# An antibody Fv against a Ferruginibacter T9SS sorting domain protein

The starting design is an antibody Fv that sets loops from both its heavy chain (HC) and its light chain (LC) against the T9SS type A sorting domain-containing protein of Ferruginibacter yonginensis.

Starting design: VH: EVQLQESGPSLVKPSQTLSLTCSVTGDDITLYAWSWIRKFPGNKLEYMGYIRNDGETDYHPSLKSRISITRDTSKNQYYLQLNSVTTEDTATYYCASNDDDVWGAGTTVTVSS VL: DIVLTQSPATLSVTPGDSVSLSCRASQSVGLNVHWYQQKSHESPRLLIKYISERASGIPSRFSGSGSGTDFTLSINSVETEDFGMYFCQQRFEGIRTFGGGTKLEIK

Target, possibly one domain of the full protein: NINSATVKVAAVVTATKQGVSIYPNPVVGDNINVHFNGQPLGEYQISIYNAVGQMLHQQTLKINNNQQLTTITIPHLATGSYELKWVGADAKINTVPFMK

A model of the two together, with the target as the first chain:
């Protein structure tokens, strides 16, 4: 009969909460895409640590839009757990965990 | 899920202040940043500005002298105030989440004497 | 402000045609380009984020591409529900800006 699979579930549209996140997570390939949603504009000090606390990367990023994606490339990032640390103008230390 | 609805007058006289309310349901307004966008006759879109969860704002440079975006966390609402309007402010006004994934239905405001 | 220039302003097609809509930025914007659809009497709907990622629920006939300053929205085999306005948007620097739009209309 014609009630065919054309019945589709409407996609739920959801708002993204304000914050910093990494997407995709787990990270695929060498690129870590960091999403800044609603964060203060300006310079950020970004660093990435492995599970034993070794710093693998440090970078100054400038965030110029209130919803911005910035990519950090680390060649040959090994499978495992990591932390992204960021510090903006308020000097508060913030962290986001991610996986490879 | 988060839903947005605009409310306010449909007609404002030149030189007056346009005041609009965005009512937010489905979650706490303080978890998000929020935007106002408008569409002019002729289908041109303009991002007007936004408010962060700490109450700080940033505005389109051309509007900075006459725009104010505020919020009332106890009512789960945020607001647009646009001072000294002219006929060039006639537009459909939308509230939206900062990621532009959730939009209100829009409210058309005509500025005319 | 970063200016986004869309072309063509109007594109008249028959359902089943495949089309490409152009967006050119006045400076490089990295991955921070998004595409919106707006049908008559509706709010804008996010189609494509970050150049090429389809938003939730968007049919696979929509795809995005580009780099640097040149970006394209492609619609493979246009359906009758696709007619309407299409806008590109940048979120790289300053206040977000939209392109002037492309109207996709039935021939």
């Amino acid at each position: 009969n014609i009630n065919s699979a054309t019945v589709k579930v409407a996609a739920v549209v959801t708002a993204t909460k304000q914050g910093v996140s990494i997407y995709p997570n787990p990270v695929v390939g060498d690129n870590i895409n960091v999403h800044f949603n609603g964060q203060p504009l300006g310079e950020y000090q970004i660093s990435i640590y492995n599970a034993v606390g070794q710093m693998l990367h440090q970078q100054t990023l400038k965030i110029n839009n209130n919803q911005q994606l910035t990519t950090i490339t680390i060649p040959h990032l090994a499978t495992g757990s990591y932390e992204l640390k960021w510090v903006g103008a308020d000097a508060k230390i913030n962290t986001v965990p991610f996986m490879k | 899920e988060v839903q947005l609805q605009e409310s306010g007058p449909s007609l404002v006289k030149p030189s007056q202040t346009l005041s609009l309310t965005c009512s937010v349901t489905g979650d706490d307004i303080t978890l998000y940043a929020w935007s106002w966008i408008r569409k002019f006759p002729g289908n041109k879109l303009e991002y007007m500005g936004y408010i962060r969860n700490d109450g700080e704002t940033d505005y389109h440079p051309s509007l900075k002298s006459r725009i104010s975006i505020t919020r009332d966390t106890s009512k789960n609402q945020y607001y647009l105030q646009l001072n000294s309007v002219t006929t060039e402010d006639t537009a459909t006004y939308y509230c939206a989440s900062n990621d532009d994934d959730v939009w209100g239905a829009g409210t058309t405001v005509t500025v005319s004497s | 402000d970063i200016v986004l220039t869309q072309s063509p302003a109007t594109l008249s097609v028959t359902p089943g045609d495949s089309v490409s809509l152009s967006c050119r930025a006045s400076q490089s914007v990295g991955l921070n380009v998004h595409w919106y659809q707006q049908k008559s009497h509706e709010s804008p709907r996010l189609l494509i984020k970050y150049i090429s990622e389809r938003a939730s629920g968007i049919p696979s006939r929509f795809s995005g591409s580009g780099s640097g300053t040149d970006f394209t929205l492609s619609i493979n085999s246009v359906e009758t529900e696709d007619f309407g306005m299409y806008f590109c948007q940048q979120r790289f620097e300053g206040i977000r800006t939209f392109g002037g739009g492309t109207k996709l209309e039935i021939k």

All structures and outcomes here are computed predictions, untested by experiment. Binder residues are labelled HC or LC, and unlabelled residues belong to the target. Numbering is sequential along each chain.

HC Leu31, HC Tyr32, HC Asp99 and HC Val102 lie along the target from Val13 to the helical Lys17 and Gln18. HC Asn98 and LC Arg96 hydrogen-bond to Asn66 in a target loop, while LC Tyr50 and its neighbours meet the strand residues Tyr23, His35 and Leu69. Each trial modifies the best design so far, called the reference, and is judged against it.

## The strand face and the Val13 to Gln18 stretch

Trial 1. For HC Val102→Ile/LC Tyr50→Phe, predicted binding to the target is higher. The isoleucine keeps the valine's contacts with Val13, Thr14 and Ala15. The phenylalanine gives up a hydrogen bond to His35 and rests against Tyr23, His35 and Leu69, suggesting that a plain ring suits this partly nonpolar patch. HC Leu31 loses its hold on Lys17 and Gln18. Either replacement could account for the gain, and both enter the reference.

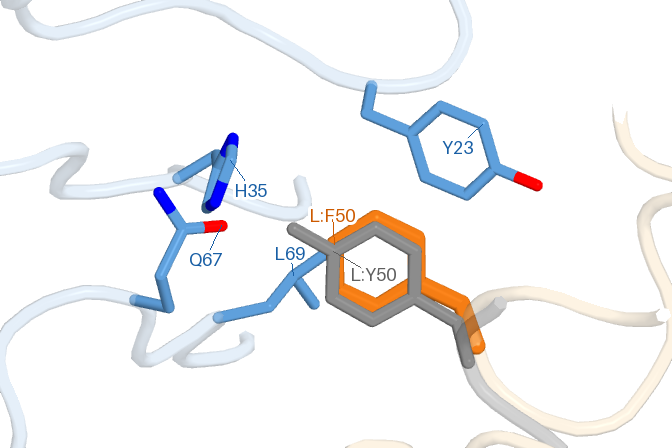
LC Tyr50→Phe beside Tyr23, His35, Gln67 and Leu69, with the old side chain gray, the new one orange and target residues blue. Throughout, dashed lines are the polar contacts of just the one model drawn; the text follows the consensus of the predictions, so the two can differ.

Trial 2. Incorporating HC Ile102→Leu/LC Leu31→Arg is predicted to reduce affinity sharply. The new leucine, branching further from the backbone, keeps Val13 but loses Thr14 and Ala15. The arginine still meets Leu69, yet LC Phe50 and LC Glu53 lose interactions with Tyr23. These losses seem to outweigh the restored contacts of HC Leu31, and the reference stands.

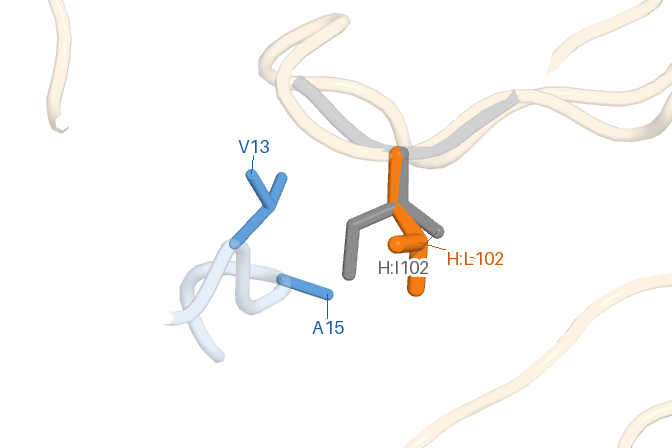
HC Ile102→Leu near Val13 and Ala15, with the old binder laid onto the new pose.

Trial 3. If HC Ser97→Met/LC Phe92→Gln is engineered in, the target is expected to find the binder a much looser partner. In the reference, the serine grazes Ala15 and the phenylalanine lies against Gln68. The variant cannot be placed reliably, so crowding by methionine and loss of the ring are only possible causes.

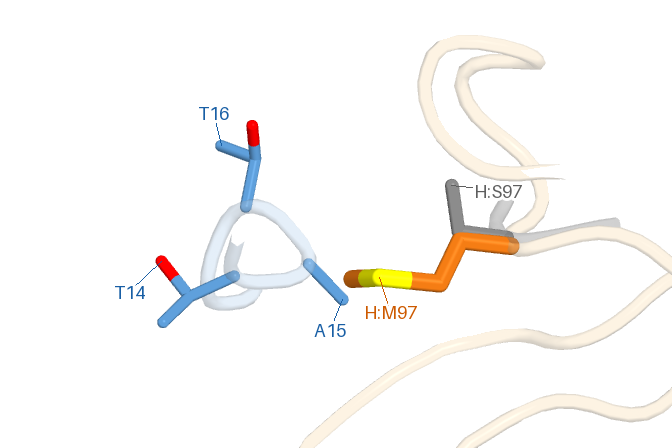
HC Ser97→Met near Thr14, Ala15 and Thr16, overlaid on the reference pose.

Trial 4. HC Leu31→Ala/HC Asn53→Thr/LC Leu31→His is expected to weaken binding greatly. The alanine, like the leucine before it, only brushes the helix. The threonine adds a hydrogen bond to Gln18, and the histidine trades contact with Leu69 for a hydrogen bond to Thr71. These contacts do not explain so large a drop.

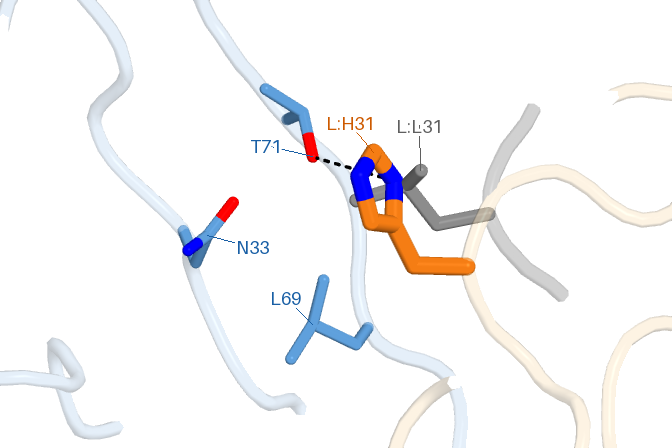
LC Leu31→His with Asn33, Leu69 and Thr71.

Trial 5. With HC Tyr32→His/LC Phe92→His/LC Arg96→Lys installed, the design is modelled as a far inferior binder. The original rings cover Ala15 to Lys17 and Gln68, while the arginine bonds to Asn66 and leans on Gln67. No dependable structure emerges, but smaller rings would cover less surface, and lysine lacks arginine's flat array of hydrogen-bond donors.

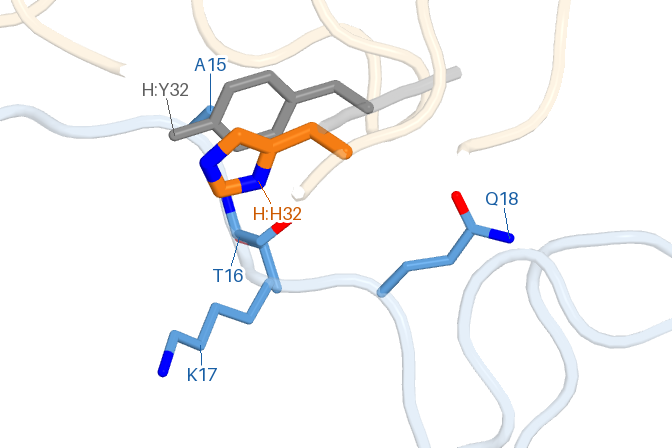
HC Tyr32→His with Ala15, Thr16, Lys17 and Gln18.

## The loops around Gly38 and Asn66

Trial 6. For HC Tyr50→Ser/HC Asn53→Thr/LC Leu31→His, computed binding is much higher. The binder shifts on the target. Where the tyrosine pressed against Asn66, the serine hardly reaches it, and the framework residue HC Tyr47 gains a hydrogen bond there. HC position 53 leaves Gln18 for a backbone-to-backbone hydrogen bond with Gly38, while the histidine only skims Tyr23 and Leu69. HC Ala33 now meets Gly38 and HC Asp27 forms a salt bridge with Lys17, although some contacts go, including that of HC Tyr32 with Ala15.

Trial 4 has the same threonine and histidine, so the difference lies in adding HC Ser50, keeping HC Leu31, or both. One plausible reading is that removing the bulky ring lets the target loops settle differently against the heavy chain. All three replacements enter the reference.

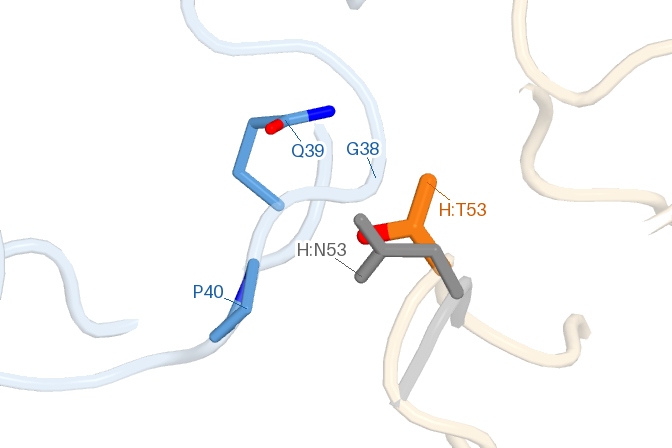
HC Asn53→Thr near Gly38, Gln39 and Pro40, with the old binder laid onto the new pose.

Trial 7. Incorporating HC Arg52→Asn/HC Asp99→Asn/LC Arg91→Thr greatly reduces predicted affinity. In the reference, HC Arg52 spans Gly38, Leu41 and Asn66, LC Arg91 bonds to Gln67, and HC Asp99 makes only glancing contact. The variant's position is uncertain, though the shorter side chains probably cannot match the arginines' reach.

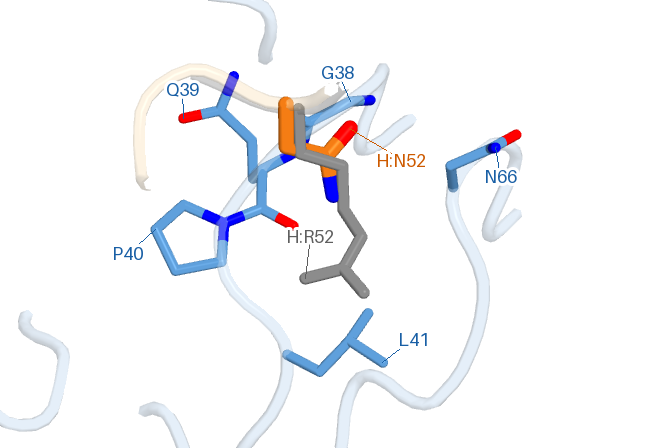
HC Arg52→Asn near Gly38, Pro40, Leu41 and Asn66, overlaid on the reference pose.

Trial 8. If HC Ala33→Tyr/HC Asp99→His is built in, the target is predicted to find a far looser partner. The alanine fits against Gly38, and the aspartate sits just within reach of Asn37 and Gln67. Glycine allows a close approach that a tyrosine might obstruct, but there is no trustworthy pose to confirm this.

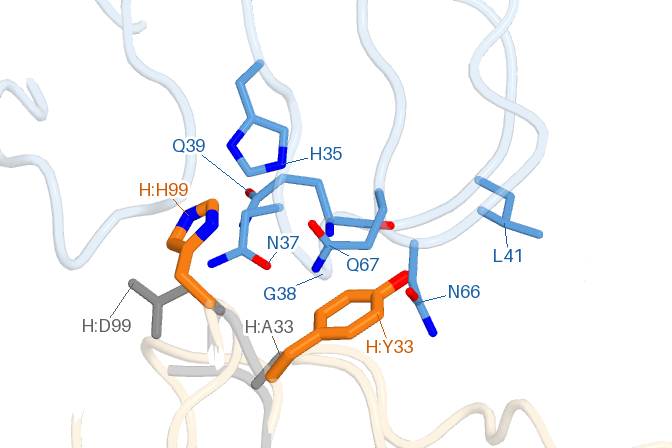
HC Ala33→Tyr/HC Asp99→His near His35, Asn37, Gly38 and Gln67, overlaid on the reference pose.

Trial 9. HC Tyr32→Lys/HC Asp58→Val/LC Phe50→Tyr is expected to weaken binding severely. The complex has no clear arrangement, so the old contacts are the only guide. Lysine would put a positive charge where the tyrosine lay against Lys17, and valine cannot reproduce the aspartate's hydrogen bond to Asn66. The effect of restoring the light-chain hydroxyl cannot be separated from these.

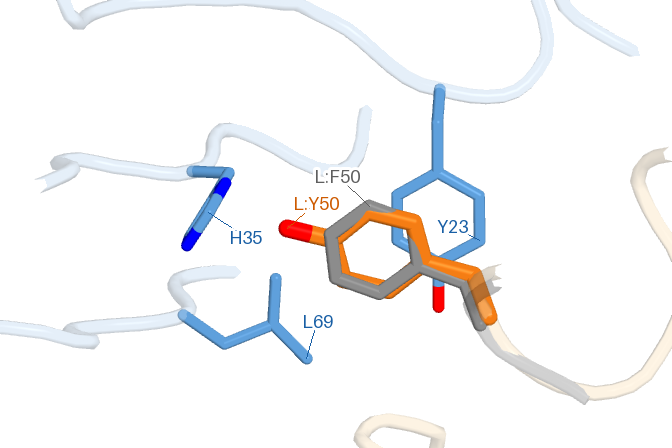
LC Phe50→Tyr near Tyr23, His35 and Leu69, overlaid on the reference pose.

Trial 10. With HC Leu31→Gln/HC Asp99→Tyr/LC Asn32→Leu installed, the prediction is a much inferior binder. The tyrosine reaches further than the aspartate, contacting Thr16 and Asn37 and bonding to Ser21 and His35. However, the glutamine slips from Lys17, and the new leucine forfeits a hydrogen bond to the Gln67 backbone. The binder moves, breaking the bonds from HC Tyr47 to Asn66 and from HC Asn98 to Asn37 and Asn66. The new contacts apparently do not repay the disruption of this polar network.

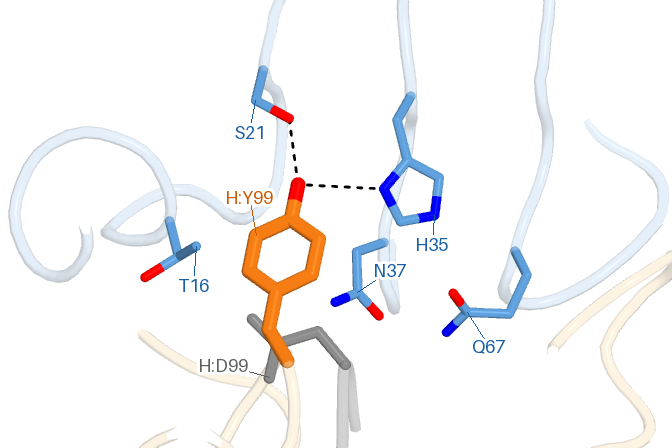
HC Asp99→Tyr with Thr16, Ser21, His35, Asn37 and Gln67.

## The flanks at Lys17, Pro40 and Tyr23

Trial 11. For HC Tyr32→Asp/LC His31→Glu/LC Glu53→Met, modelled binding is far lower. Both original light-chain residues touch the Tyr23 area only lightly, whereas the tyrosine lies against Lys17. An aspartate could in principle pair with that lysine, but the variant finds no convincing placement and the cause stays open.

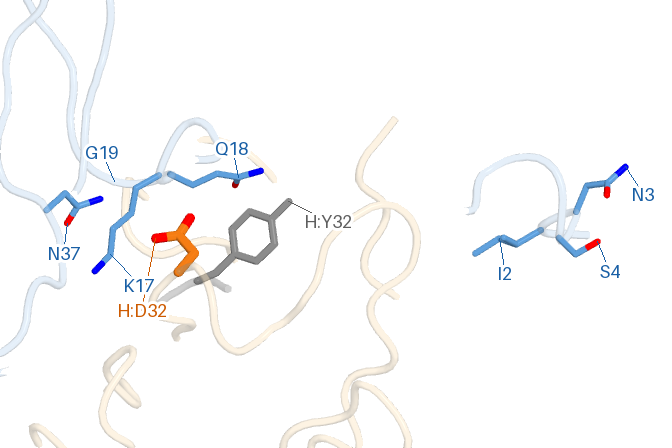
HC Tyr32→Asp with target residues including Lys17, Gln18 and Gly19.

Trial 12. Incorporating HC Arg52→Gln/HC Asp101→Leu is predicted to cut affinity steeply. The arginine contacts Gly38, Leu41 and Asn66, while the aspartate has no lasting target contact. As in trial 7, the pose becomes uncertain when HC Arg52 is among the residues replaced, although losing the aspartate could also alter its own loop.

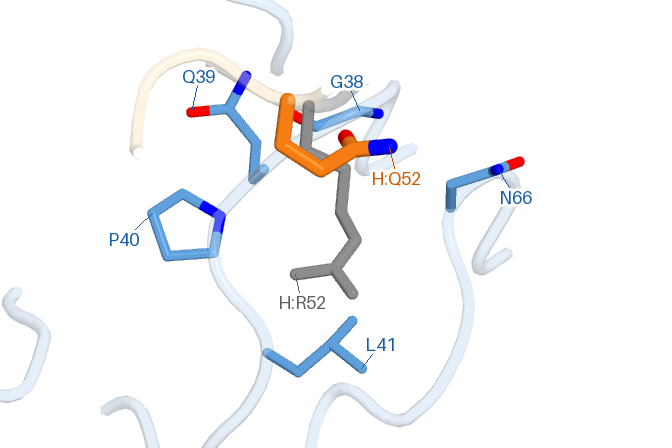
HC Arg52→Gln near Gly38, Pro40, Leu41 and Asn66, overlaid on the reference pose.

Trial 13. If HC Asp54→Asn/LC Phe50→Trp is introduced, the target is expected to find the binder a much looser partner. The asparagine still meets Pro40, and the tryptophan still covers Tyr23, His35 and Leu69. The lost charge or larger ring may matter, but the contacts offer no explanation.

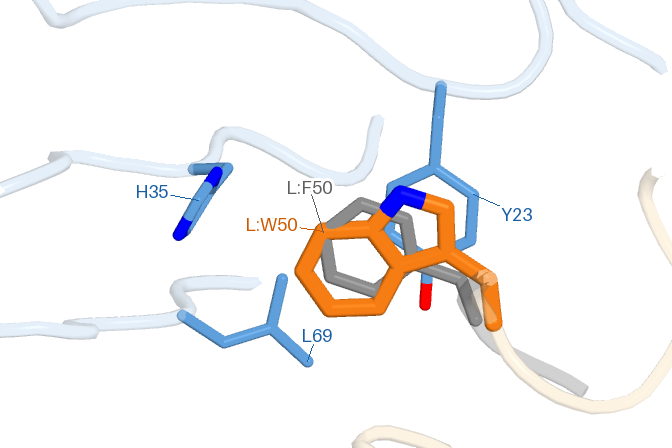
LC Phe50→Trp with Tyr23, His35 and Leu69.

Trial 14. HC Leu31→Lys/LC Phe50→Ser is expected to weaken binding greatly. The serine keeps Tyr23 but loses His35 and Leu69, probably because it is too small to span them. The lysine gives up the leucine's contact with Lys17, the binder shifts, and the HC Asp27 salt bridge disappears, consistent with repulsion between the lysines.

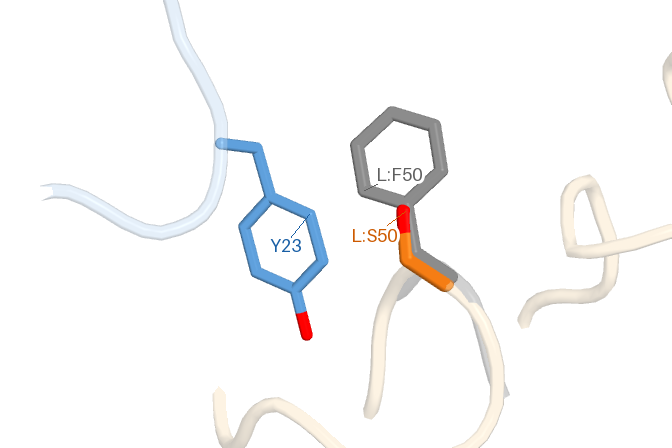
LC Phe50→Ser beside Tyr23, with the old binder laid onto the new pose.

## Between Lys17 and Gln67

Trial 15. With HC Ala33→Leu/HC Ser50→Tyr/HC Asp54→Ser installed, the design is computed to be a far inferior binder. The replacements add bulk at positions facing Gly38 and Asn66 and shorten the side chain facing Pro40. Crowding would agree with trials 6 and 8, but the variant's placement is too uncertain to show it.

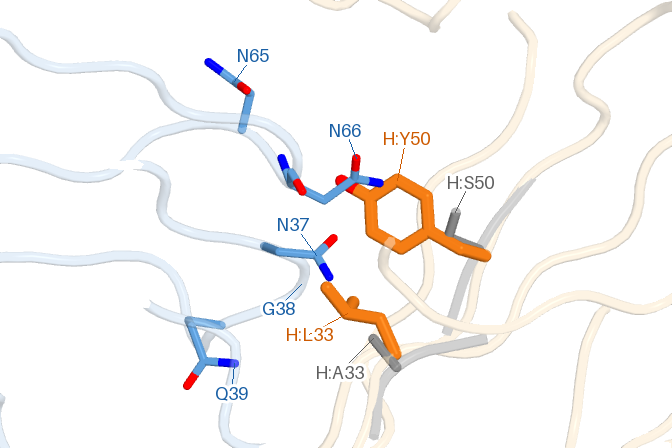
HC Ala33→Leu/HC Ser50→Tyr near Asn37, Gly38, Asn65 and Asn66, overlaid on the reference pose.

Trial 16. For HC Leu31→Arg/LC Arg96→Ser, predicted binding is much lower. The new arginine keeps contact with Lys17 but brings a like charge close to it, and the HC Asp27 salt bridge is lost. The serine bonds to Asn65 in place of the old contacts with Asn66 and Gln67, while HC Tyr47 and HC Asn98 also lose bonds to Asn66. Either site could be responsible.

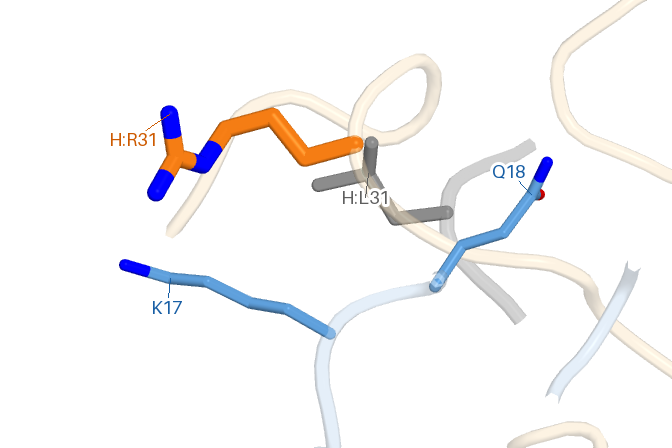
HC Leu31→Arg with Lys17 and Gln18.

Trial 17. Incorporating HC Asp27→Asn/HC Leu31→Arg/HC Tyr32→Asn sharply reduces modelled affinity. All three original residues engage Lys17, through either charge pairing or close contact. No reliable pose results, plausibly because that lysine loses its counter-charge and neighbouring ring while gaining a positive neighbour.

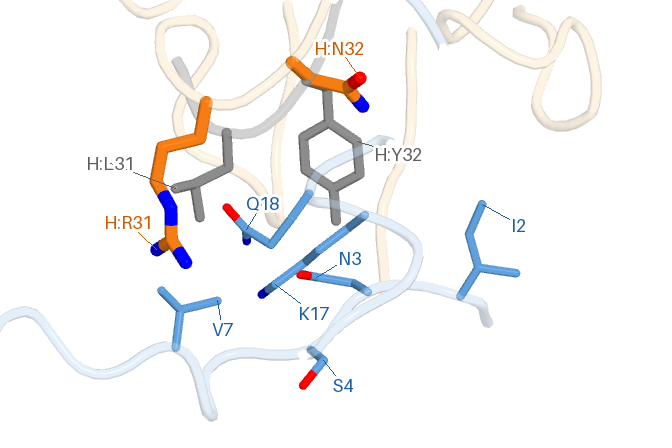
HC Leu31→Arg/HC Tyr32→Asn near Lys17 and Gln18, overlaid on the reference pose.

Trial 18. If LC His31→Arg/LC Arg91→Gln is engineered in, the target is predicted to find a far looser partner. The histidine is a marginal contact, whereas LC Arg91 lies along Gln67 and hydrogen-bonds to it. The variant's geometry is unresolved. Both replacements are suspect, since trial 2 also introduces LC Arg31 and trial 7 also removes LC Arg91.

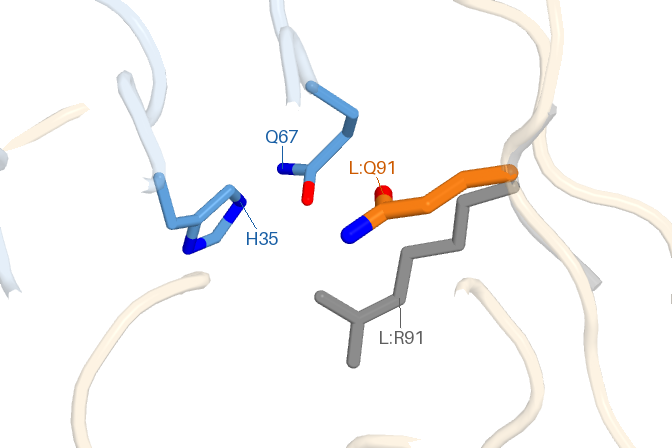
LC Arg91→Gln near His35 and Gln67, overlaid on the reference pose.

## The whole interface

The best design is the reference from trial 6, predicted to bind far better than the start. It carries HC Tyr50→Ser/HC Asn53→Thr/HC Val102→Ile/LC Leu31→His/LC Tyr50→Phe.

Final design: VH: EVQLQESGPSLVKPSQTLSLTCSVTGDDITLYAWSWIRKFPGNKLEYMGSIRTDGETDYHPSLKSRISITRDTSKNQYYLQLNSVTTEDTATYYCASNDDDIWGAGTTVTVSS VL: DIVLTQSPATLSVTPGDSVSLSCRASQSVGHNVHWYQQKSHESPRLLIKFISERASGIPSRFSGSGSGTDFTLSINSVETEDFGMYFCQQRFEGIRTFGGGTKLEIK

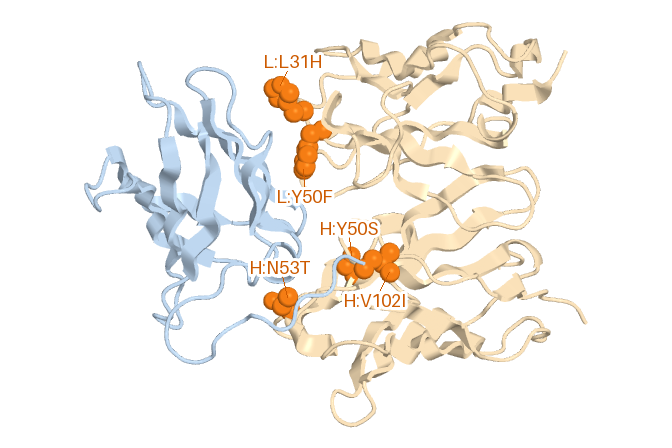
The final complex, with the target pale blue, the binder pale orange and side chains that differ from the start as orange spheres.

Every trial combines replacements, so preferences at single positions are inferences. At the centre, the predictions favor hydrogen-bonding partners for the target's Asn37, Asn66 and Gln67, supplied by HC Tyr47, HC Asp58, HC Asn98, LC Asn32, LC Arg91 and LC Arg96. Beside the target loops they favor the small HC Ala33 and HC Ser50, the long HC Arg52, and a backbone approach from HC Thr53 to Gly38.

On the flanks, they favor the acidic HC Asp27 with the nonpolar surfaces of HC Leu31 and HC Tyr32 around Lys17, and the plain ring of LC Phe50 across Tyr23, His35 and Leu69. They disfavor positive charge near Lys17, added bulk facing Gly38, shortened interface arginines, and new contacts made at the expense of the hydrogen bonds around Asn66.